A protein surface that mixes exposed hydrocarbon with charged and polar loops poses a chemical problem: a binder must cover the greasy patches without depriving the neighbouring polar groups of partners. Here that surface belongs to the scavenger mRNA decapping enzyme from Bdellovibrionota, possibly a single domain of it, and the binder is an 81-residue miniprotein. Every structure and verdict below comes from computation, not from measurement.

Target sequence: MEDCLFCKIHKGEIPSTRVYEDENVIAFRDLYPQAKEHILFIHKRHTKNVNELVATDPSELSDVFLAIKKYTEDSKLTETGFRVVTNFGPDGGQTVFHTHFHLLGGQKLKGFGA

Starting binder: LEFVAMRFGLIRDEDDEEFEAVLAFYRDEDGNFEVRIIRADRPNEEEIRRLNAEELRDFIDRALSGVSPEQRAEIFRELLQ

Folding the sequences together gives this model.
């Protein structure tokens, strides 16, 4: 997992354009957004998926959601609504095995399973 | 060579295959660009494209063909600053 794309971004081995950053979390825009707003939030500490994240240190889930709260308030996504998604494993659609959360909004979103 | 911007997400290649990757954009001393493509499933490999501004626009239009024209134009404007 040290060869993780998101770890390389966090460590500066791949430079990044961050729309949010604090001591624990970074966020950047998805290049092919599934909604008008599509932001990826990652914790700087590497875990493979959300189950590993909460098993190791559940306060890190709070770190991510506090960052999402701040971002959605500043961007006013709280006025129209948003969805947060995290995928687990291949059938869940996970392709990068560094725990990350999709923030989707800025438009009416489709139902689940789309 | 100066870093300009980075984006991560789904891109489409010349064969219309889609994959998740980082696109890292750099500008050289002559005003041309270097785009480094690092696939999520092959994070230790990178592909480098050296492009002038016209070629960069063509690259963005193809790789991000599913993105709205407005969003593509914003990306291109950022790179030309």
């Amino acid at each position: 997992m040290e060869d993780c794309l998101f770890c390389k971004i966090h460590k500066g081995e791949i430079p990044s354009t961050r729309v949010y950053e604090d001591e624990n979390v970074i966020a950047f825009r998805d290049l092919y957004p599934q909604a008008k707003e599509h932001i990826l939030f990652i914790h700087k500490r590497h875990t493979k998926n959300v189950n590993e994240l909460v098993a190791t240190d559940p306060s890190e889930l709070s770190d991510v959601f506090l960052a999402i709260k701040k971002y959605t308030e500043d961007s006013k996504l709280t006025e129209t609504g948003f969805r947060v998604v995290t995928n687990f494993g291949p059938d869940g659609g996970q392709t990068v095995f560094h725990t990350h959360f999709h923030l989707l909004g800025g438009q009416k979103l489709k139902g689940f399973g789309a | 060579l100066e870093f300009v911007a980075m984006r991560f997400g789904l891109i489409r290649d010349e064969d219309d295959e889609e994959f998740e990757a980082v696109l890292a954009f750099y500008r050289d001393e002559d005003g041309n660009f270097e785009v480094r493509i690092i696939r999520a499933d092959r994070p230790n490999e990178e592909e480098i494209r050296r492009l002038n501004a016209e070629e960069l626009r063509d690259f963005i239009d193809r790789a991000l063909s599913g993105v709205s024209p407005e969003q593509r134009a914003e990306i291109f404007r950022e790179l030309l600053q």

The starting binder lays its first strand along the target, with F3 on target P15 and S16, and F8 among target L5, F6, F28, L40 and V96. Further along the binder, P43 and N44 form part of a loop beside target D3. This design is the current lead until a candidate surpasses it, and all substitutions are made in the binder.

What F3->Y + I38->K + A40->L + E78->R produces is weaker predicted binding. In the lead, F3 rests on target P15 and S16, and I38 on target L5 and I14, while A40 and E78 only graze the target. The candidate has no reliable docked structure, so its contacts are unknown. Placing a charged lysine against two aliphatic side chains is one plausible cost among the four changes.

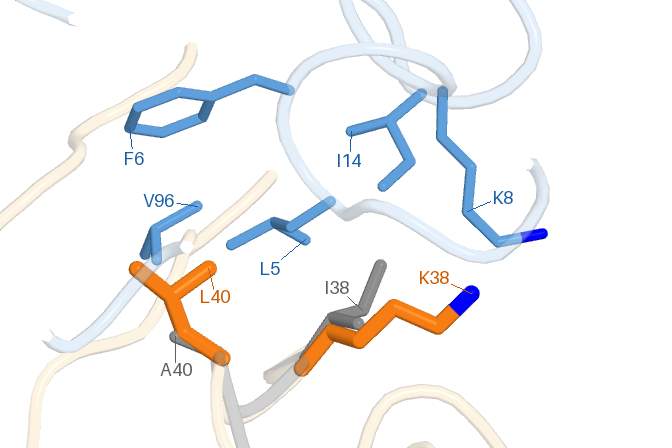
I38->K and A40->L overlaid on the earlier pose near target L5, I14 and V96, with old side chains gray, new ones orange and target residues blue. In every panel, a dashed line is a polar contact in that particular model; a bond that most other predictions lack is treated as absent in the text.

The R7->L + F8->I + I48->V variant shows far better predicted binding. R7 touched target L31, whereas L7 covers both L31 and Y32, a hydrophobic pair well suited to leucine. I8 keeps only target F6 from the broad patch under F8, and forms a backbone hydrogen bond to target D30. The backbone pairing with target L31 passes from binder position 8 to M6, which gives up target P15 and its hydrogen bond to T17. Binder A24 picks up target P15, binder L10 withdraws from target Y32, and position 48 remains outside the interface.

The first strand appears to have reseated itself, and this may matter more than any single contact. No substitution can be credited alone, and all three are carried into the new lead.

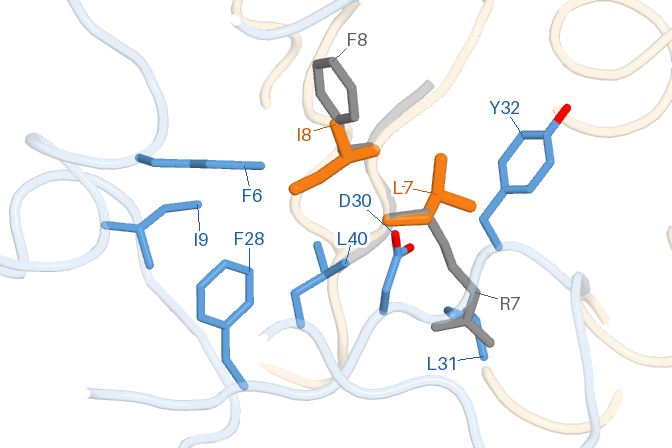
F8->I and R7->L, with the old and new binders overlaid, beside target F6, F28, D30, L31 and Y32.

Our model estimates that F3->T + L7->V + A24->K greatly diminishes binding. It finds no dependable pose. The shorter threonine and valine probably cover less of target P15 and S16, and of target L31 and Y32, respectively. Lysine also puts a long, charged side chain where A24 meets the target's P15 ring.

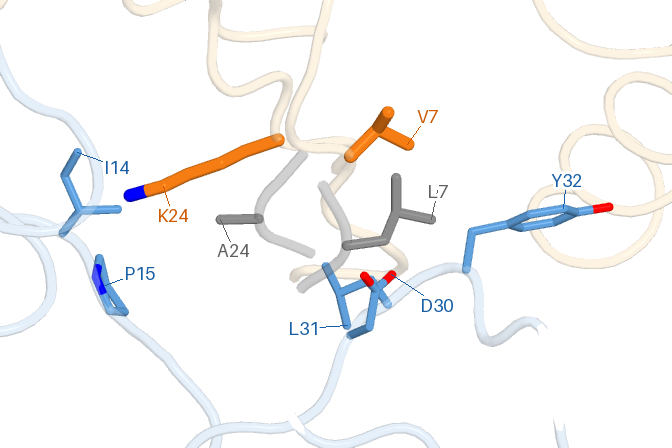
L7->V and A24->K near target P15, L31 and Y32.

For A40->S + P43->K + E78->L + L79->V, the predicted affinity is severely compromised. In the lead, A40 contacts target L5, P43 contacts target D3 and K8, and both E78 and L79 lean on target L31. The loop and the second helix are disturbed together, and without a credible complex their effects cannot be separated.

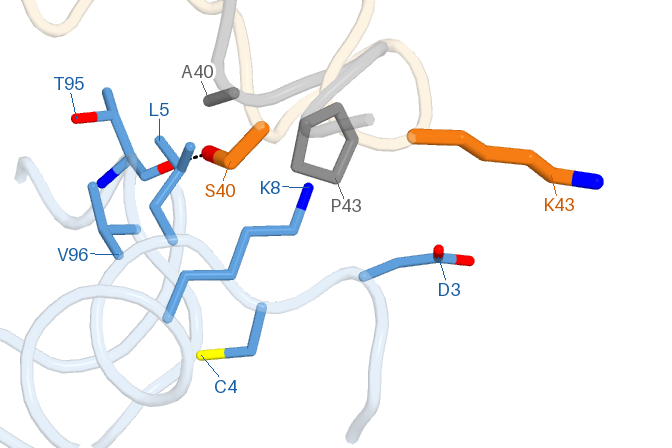
A40->S and P43->K near target D3, L5 and K8.

If M6->K + L7->M + V22->L + P43->V is introduced, binding is expected to weaken sharply. All four positions touch the target in the lead, and the candidate cannot be docked with confidence. M6 is a reasonable suspect, since it lies against target I9, S16 and F28, where a lysine's charge could be costly to bury.

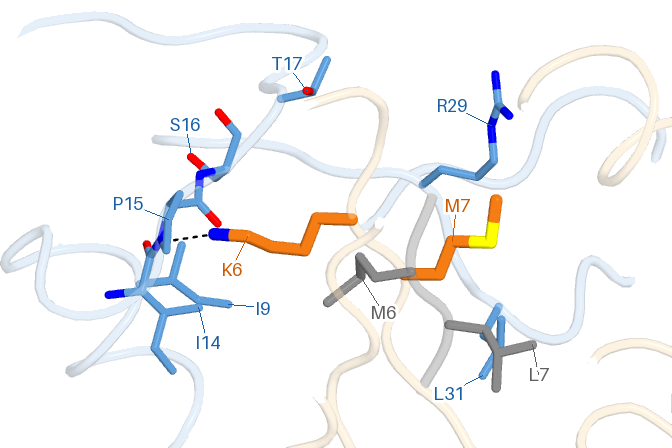
M6->K and L7->M near target I9, S16 and L31.

The predicted effect of R39->Q is probably a wash. Arginine and glutamine both merely brush target L5, so the lost charge seems to matter little. Nearby, binder P43 adds a contact with target C4 and binder N44 settles against target D3, without appreciable benefit. The lead keeps R39.

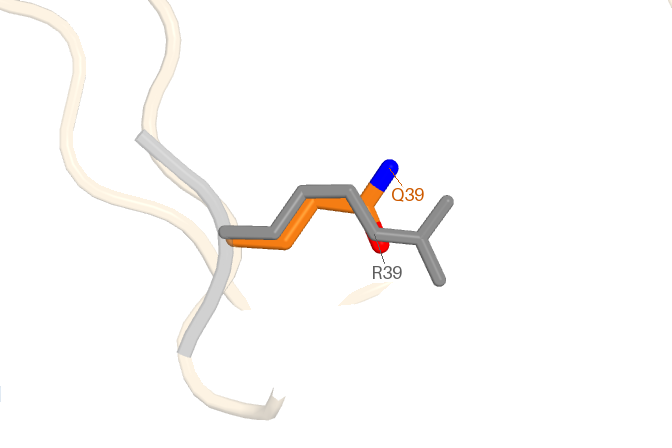
R39->Q, with no target residue near enough to be drawn.

What P43->E produces is much weaker predicted binding, with no trustworthy pose. Because it is a single substitution, the loss can be assigned to this position. Proline fits compactly against target D3 and K8. A longer side chain probably fits that space poorly, and a carboxylate may also be repelled by target E2 and D3.

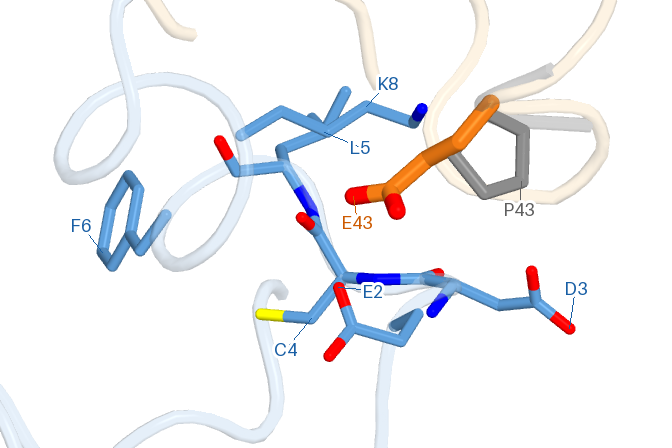
P43->E overlaid on the earlier pose near target E2, D3 and K8.

The F3->L + A40->G + Q81->R variant shows far poorer predicted binding. Its placement on the target is unresolved. Leucine lacks the flat ring that F3 presents to target P15 and S16, and glycine removes the methyl group that touches target L5. Q81 had no persistent contact, making it a less likely cause.

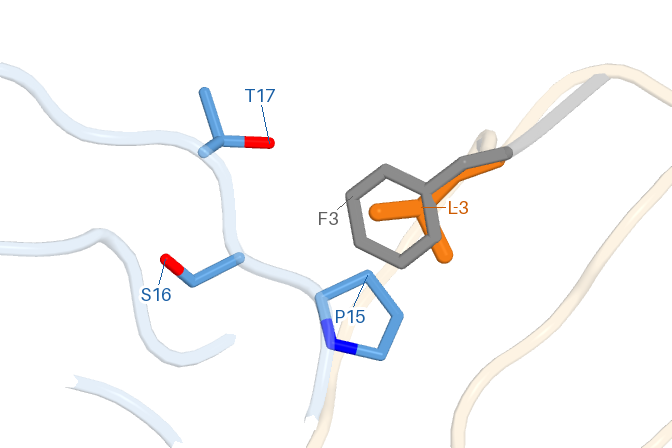
F3->L overlaid on the earlier pose near target P15, S16 and T17.

Our model estimates that L7->N + A24->Q + E78->M reduces binding greatly. No convincing complex emerges. Two nonpolar contacts, L7 on target L31 and Y32 and A24 on target P15, are handed to amides, which may shed water without finding hydrogen-bond partners. The effect of changing E78, also on target L31, is unknown.

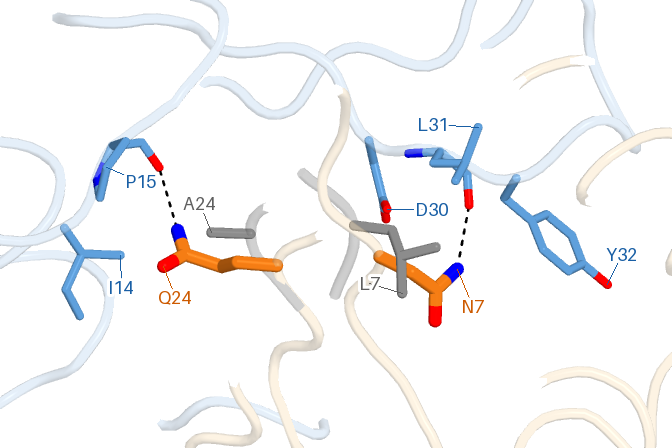
L7->N and A24->Q near target P15, L31 and Y32.

For V22->A, the predicted affinity is improved. Alanine preserves the contact that valine made with target L5, and binder R36 gains a hydrogen bond to the backbone of target E13. Removing two methyl groups may let the binder's sheet settle more comfortably against the target. A22 enters the current lead.

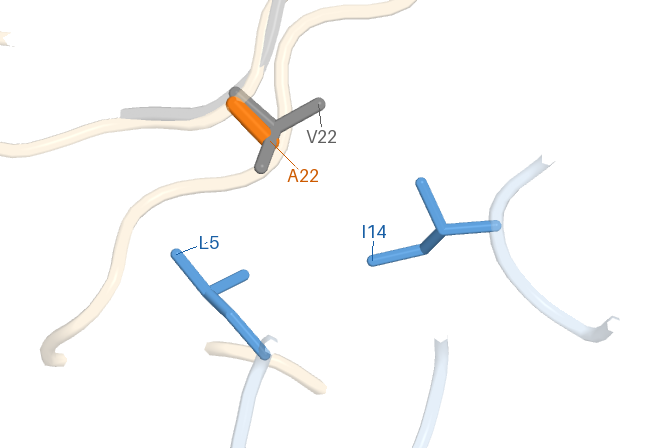
V22->A beside target L5 and I14.

If F3->W + G9->V + N44->A is introduced, binding is expected to fall steeply. The model cannot place this candidate reliably. Alanine cannot reproduce the side-chain hydrogen bonding of N44, which engages target D3 and K8. Tryptophan adds bulk over target P15 and S16, and valine adds it where G9 skims target Y32.

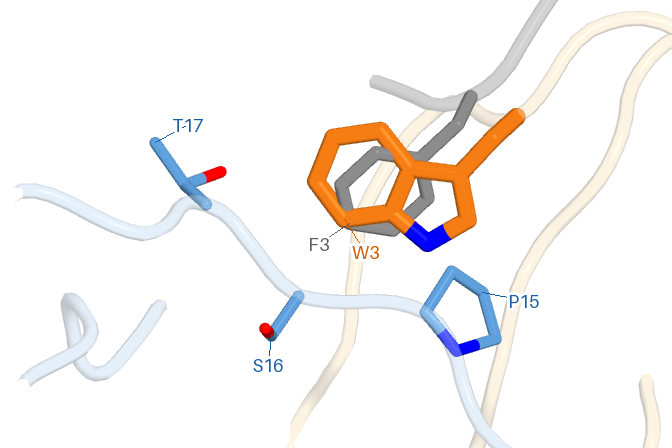
F3->W near target P15, S16 and T17.

The predicted effect of M6->F + L10->R + P43->N + Q71->L is a probable, and large, impairment. With no secure pose, only the old contacts offer clues. A rigid ring replaces flexible M6 against target S16 and F28, and P43 leaves its place on target D3, C4 and K8. Leucine cannot supply the hydrogen bond from Q71 to the backbone of target P33. L10 was only marginally in touch with target Y32.

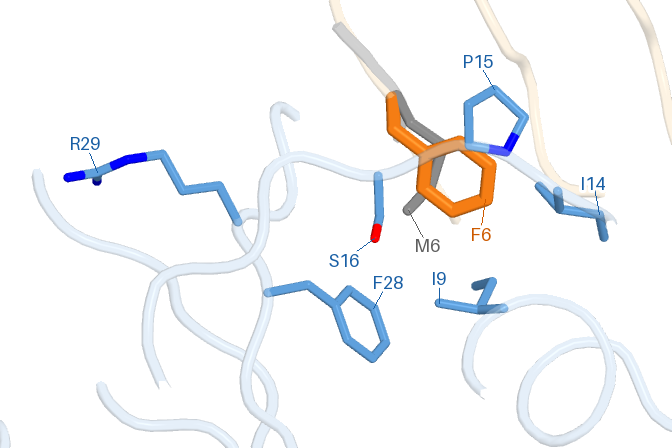
M6->F overlaid on the earlier pose near target I9, S16 and F28.

What I37->V produces is weaker predicted binding. Neither side chain makes lasting contact with the target, so the interface does not explain the result. The missing carbon might affect packing within the binder.

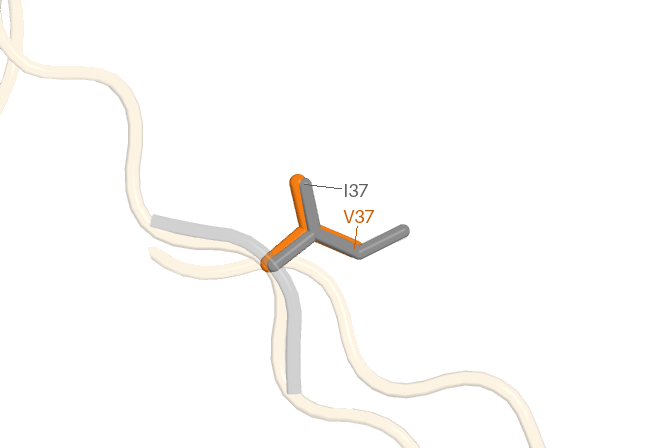
I37->V, with no target residue near enough to be drawn.

The L23->V + I38->Y + P43->A + N44->S variant shows better predicted binding. Y38 retains target I14 but releases L5, while A43 keeps target D3 and K8 and exchanges C4 for L5. S44 gives up the hydrogen bond to target K8, but bonds to the backbone of target E2 and uses both its backbone and its hydroxyl to hold target D3. Binder I8 gains target F28, binder R36 loses its bond to target E13, and position 23 stays clear of the target.

Smaller loop residues plausibly fit the target's acidic N-terminal segment more closely, although no substitution is isolated. All four join the current lead.

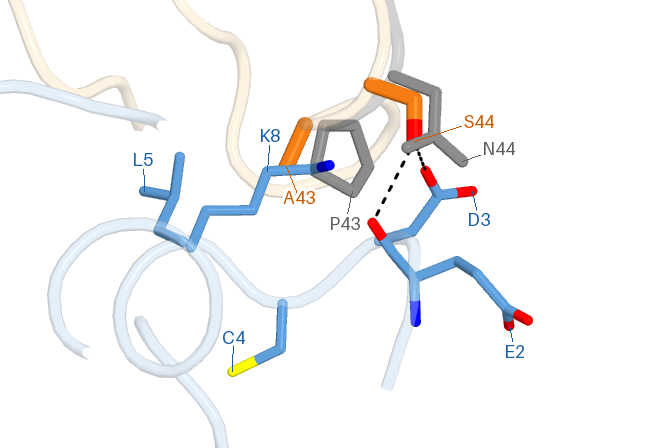
P43->A and N44->S beside target E2, D3, L5 and K8.

Our model estimates that L1->G leaves binding about the same. The binder's first residue has no sustained target contact in either form, which is consistent with this indifference. L1 is retained.

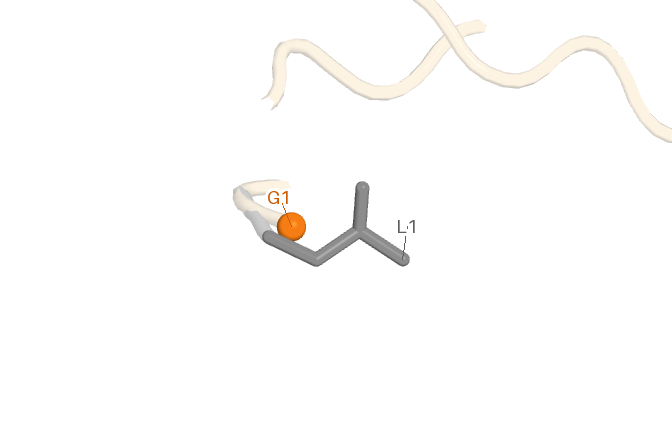
L1->G, with no target residue near enough to be drawn.

For M6->W + L7->F + I8->G, the predicted affinity is heavily compromised. No well-defined complex remains. In the lead, these residues cover target F6, S16, F28, L31 and Y32 and form backbone hydrogen bonds to target D30 and L31. Two large rings may crowd this strand, while glycine removes a hydrophobic side chain and loosens the backbone.

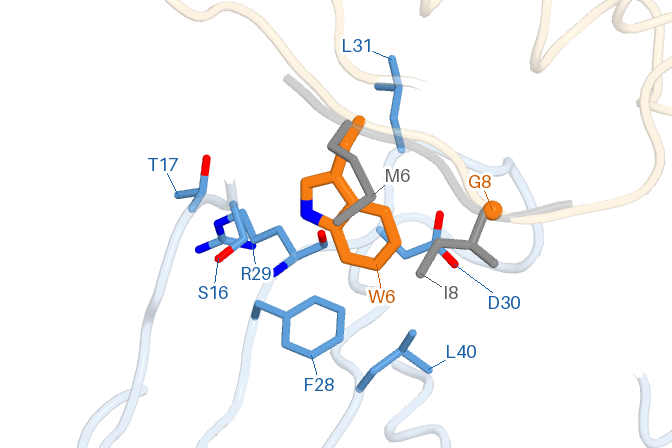
M6->W and I8->G overlaid on the earlier pose near target S16, F28, D30 and L31.

If F3->Q + L10->G + E20->A is introduced, binding is expected to weaken greatly. Q3 replaces the ring's packing on target P15 and S16 with hydrogen bonds to target T17 and the P15 backbone. A20 still touches target T95 but cannot hydrogen-bond to it, and G10 loses a faint contact with target Y32. Binder I8 gains target L40, but binder M6 leaves target F28, and binder A24 and Y26 both leave target P15. The new hydrogen bonds apparently do not repay these losses.

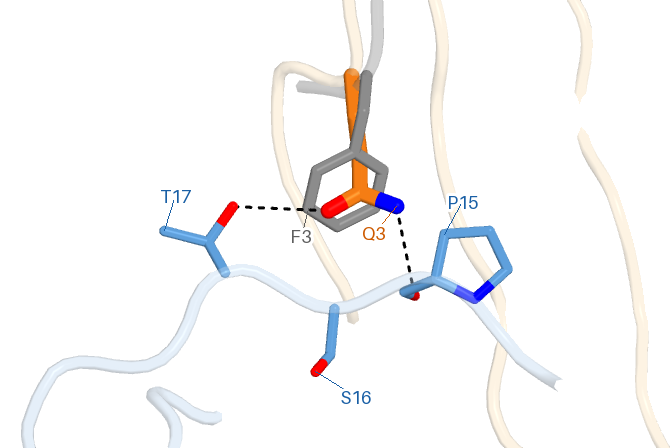
F3->Q beside target P15, S16 and T17.

The predicted effect of F3->G + E20->H + V67->I is a large impairment. G3 no longer holds the target, and H20 touches target T95 without the glutamate's hydrogen bond. I67 extends from target Y32 to P33, and binder M6 gains target I9. However, binder A40, I75 and L79 lose target L5, P33 and L31, respectively. As in the previous candidate, positions 3 and 20 change together, so their shares cannot be distinguished.

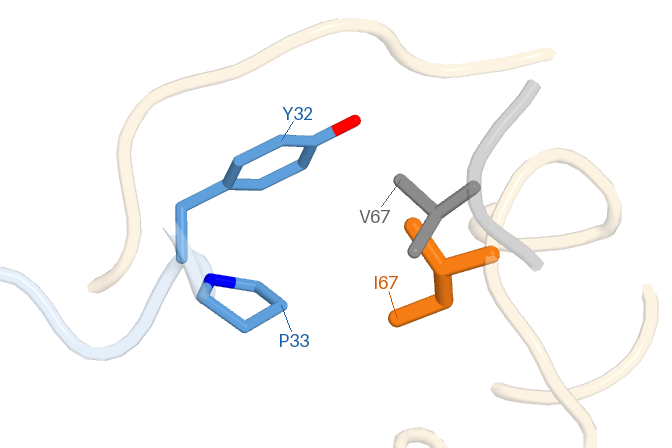
V67->I beside target Y32 and P33.

The best design overall carries R7->L + F8->I + V22->A + L23->V + I38->Y + P43->A + N44->S + I48->V. It has a confidently modelled interface and is predicted to bind far better than the starting design.

Final binder: LEFVAMLIGLIRDEDDEEFEAAVAFYRDEDGNFEVRIYRADRASEEEVRRLNAEELRDFIDRALSGVSPEQRAEIFRELLQ

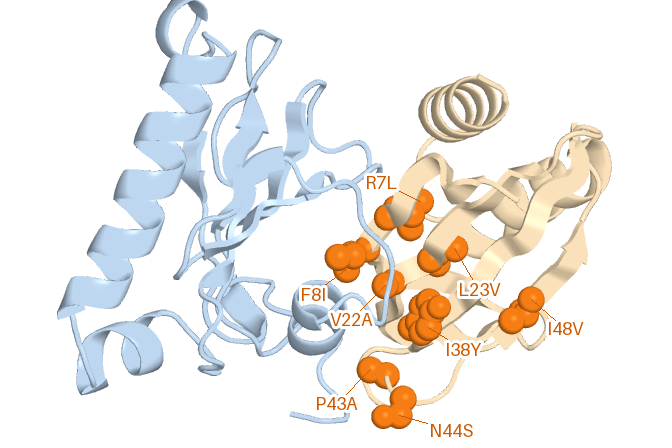
The whole final complex, with the target pale blue, the binder pale orange and the side chains that differ from the start as orange spheres.

The predictions favor a binder whose first strand pairs with the target backbone at D30 and L31 while presenting nonpolar side chains. Binder M6 meets target S16 and F28, L7 covers target L31 and Y32, and I8 meets target F6 and F28. They also favor phenylalanine at binder position 3, joined on target P15 by binder A24 and Y26. Every candidate that replaces F3 fares worse, though each carries other substitutions too.

Around target D3 and L5, the predictions favor small side chains: alanine at binder positions 22, 40 and 43, with a hydrogen-bonding serine at 44. Of these, only the benefit of A22 is demonstrated in isolation. Binder Y38 covers target I14, and binder E20 supplies a hydrogen bond to target T95. The binder's L64, V67, I75, E78 and L79 enclose target L31, Y32 and P33, with binder Q71 bonding to the P33 backbone.

The clearest changes to avoid are glutamate at binder position 43 and shortening binder I37, each of which lowers predicted binding by itself. The combined substitutions also caution against polar or bulkier replacements for the first strand's nonpolar contacts, and against long side chains at binder position 24.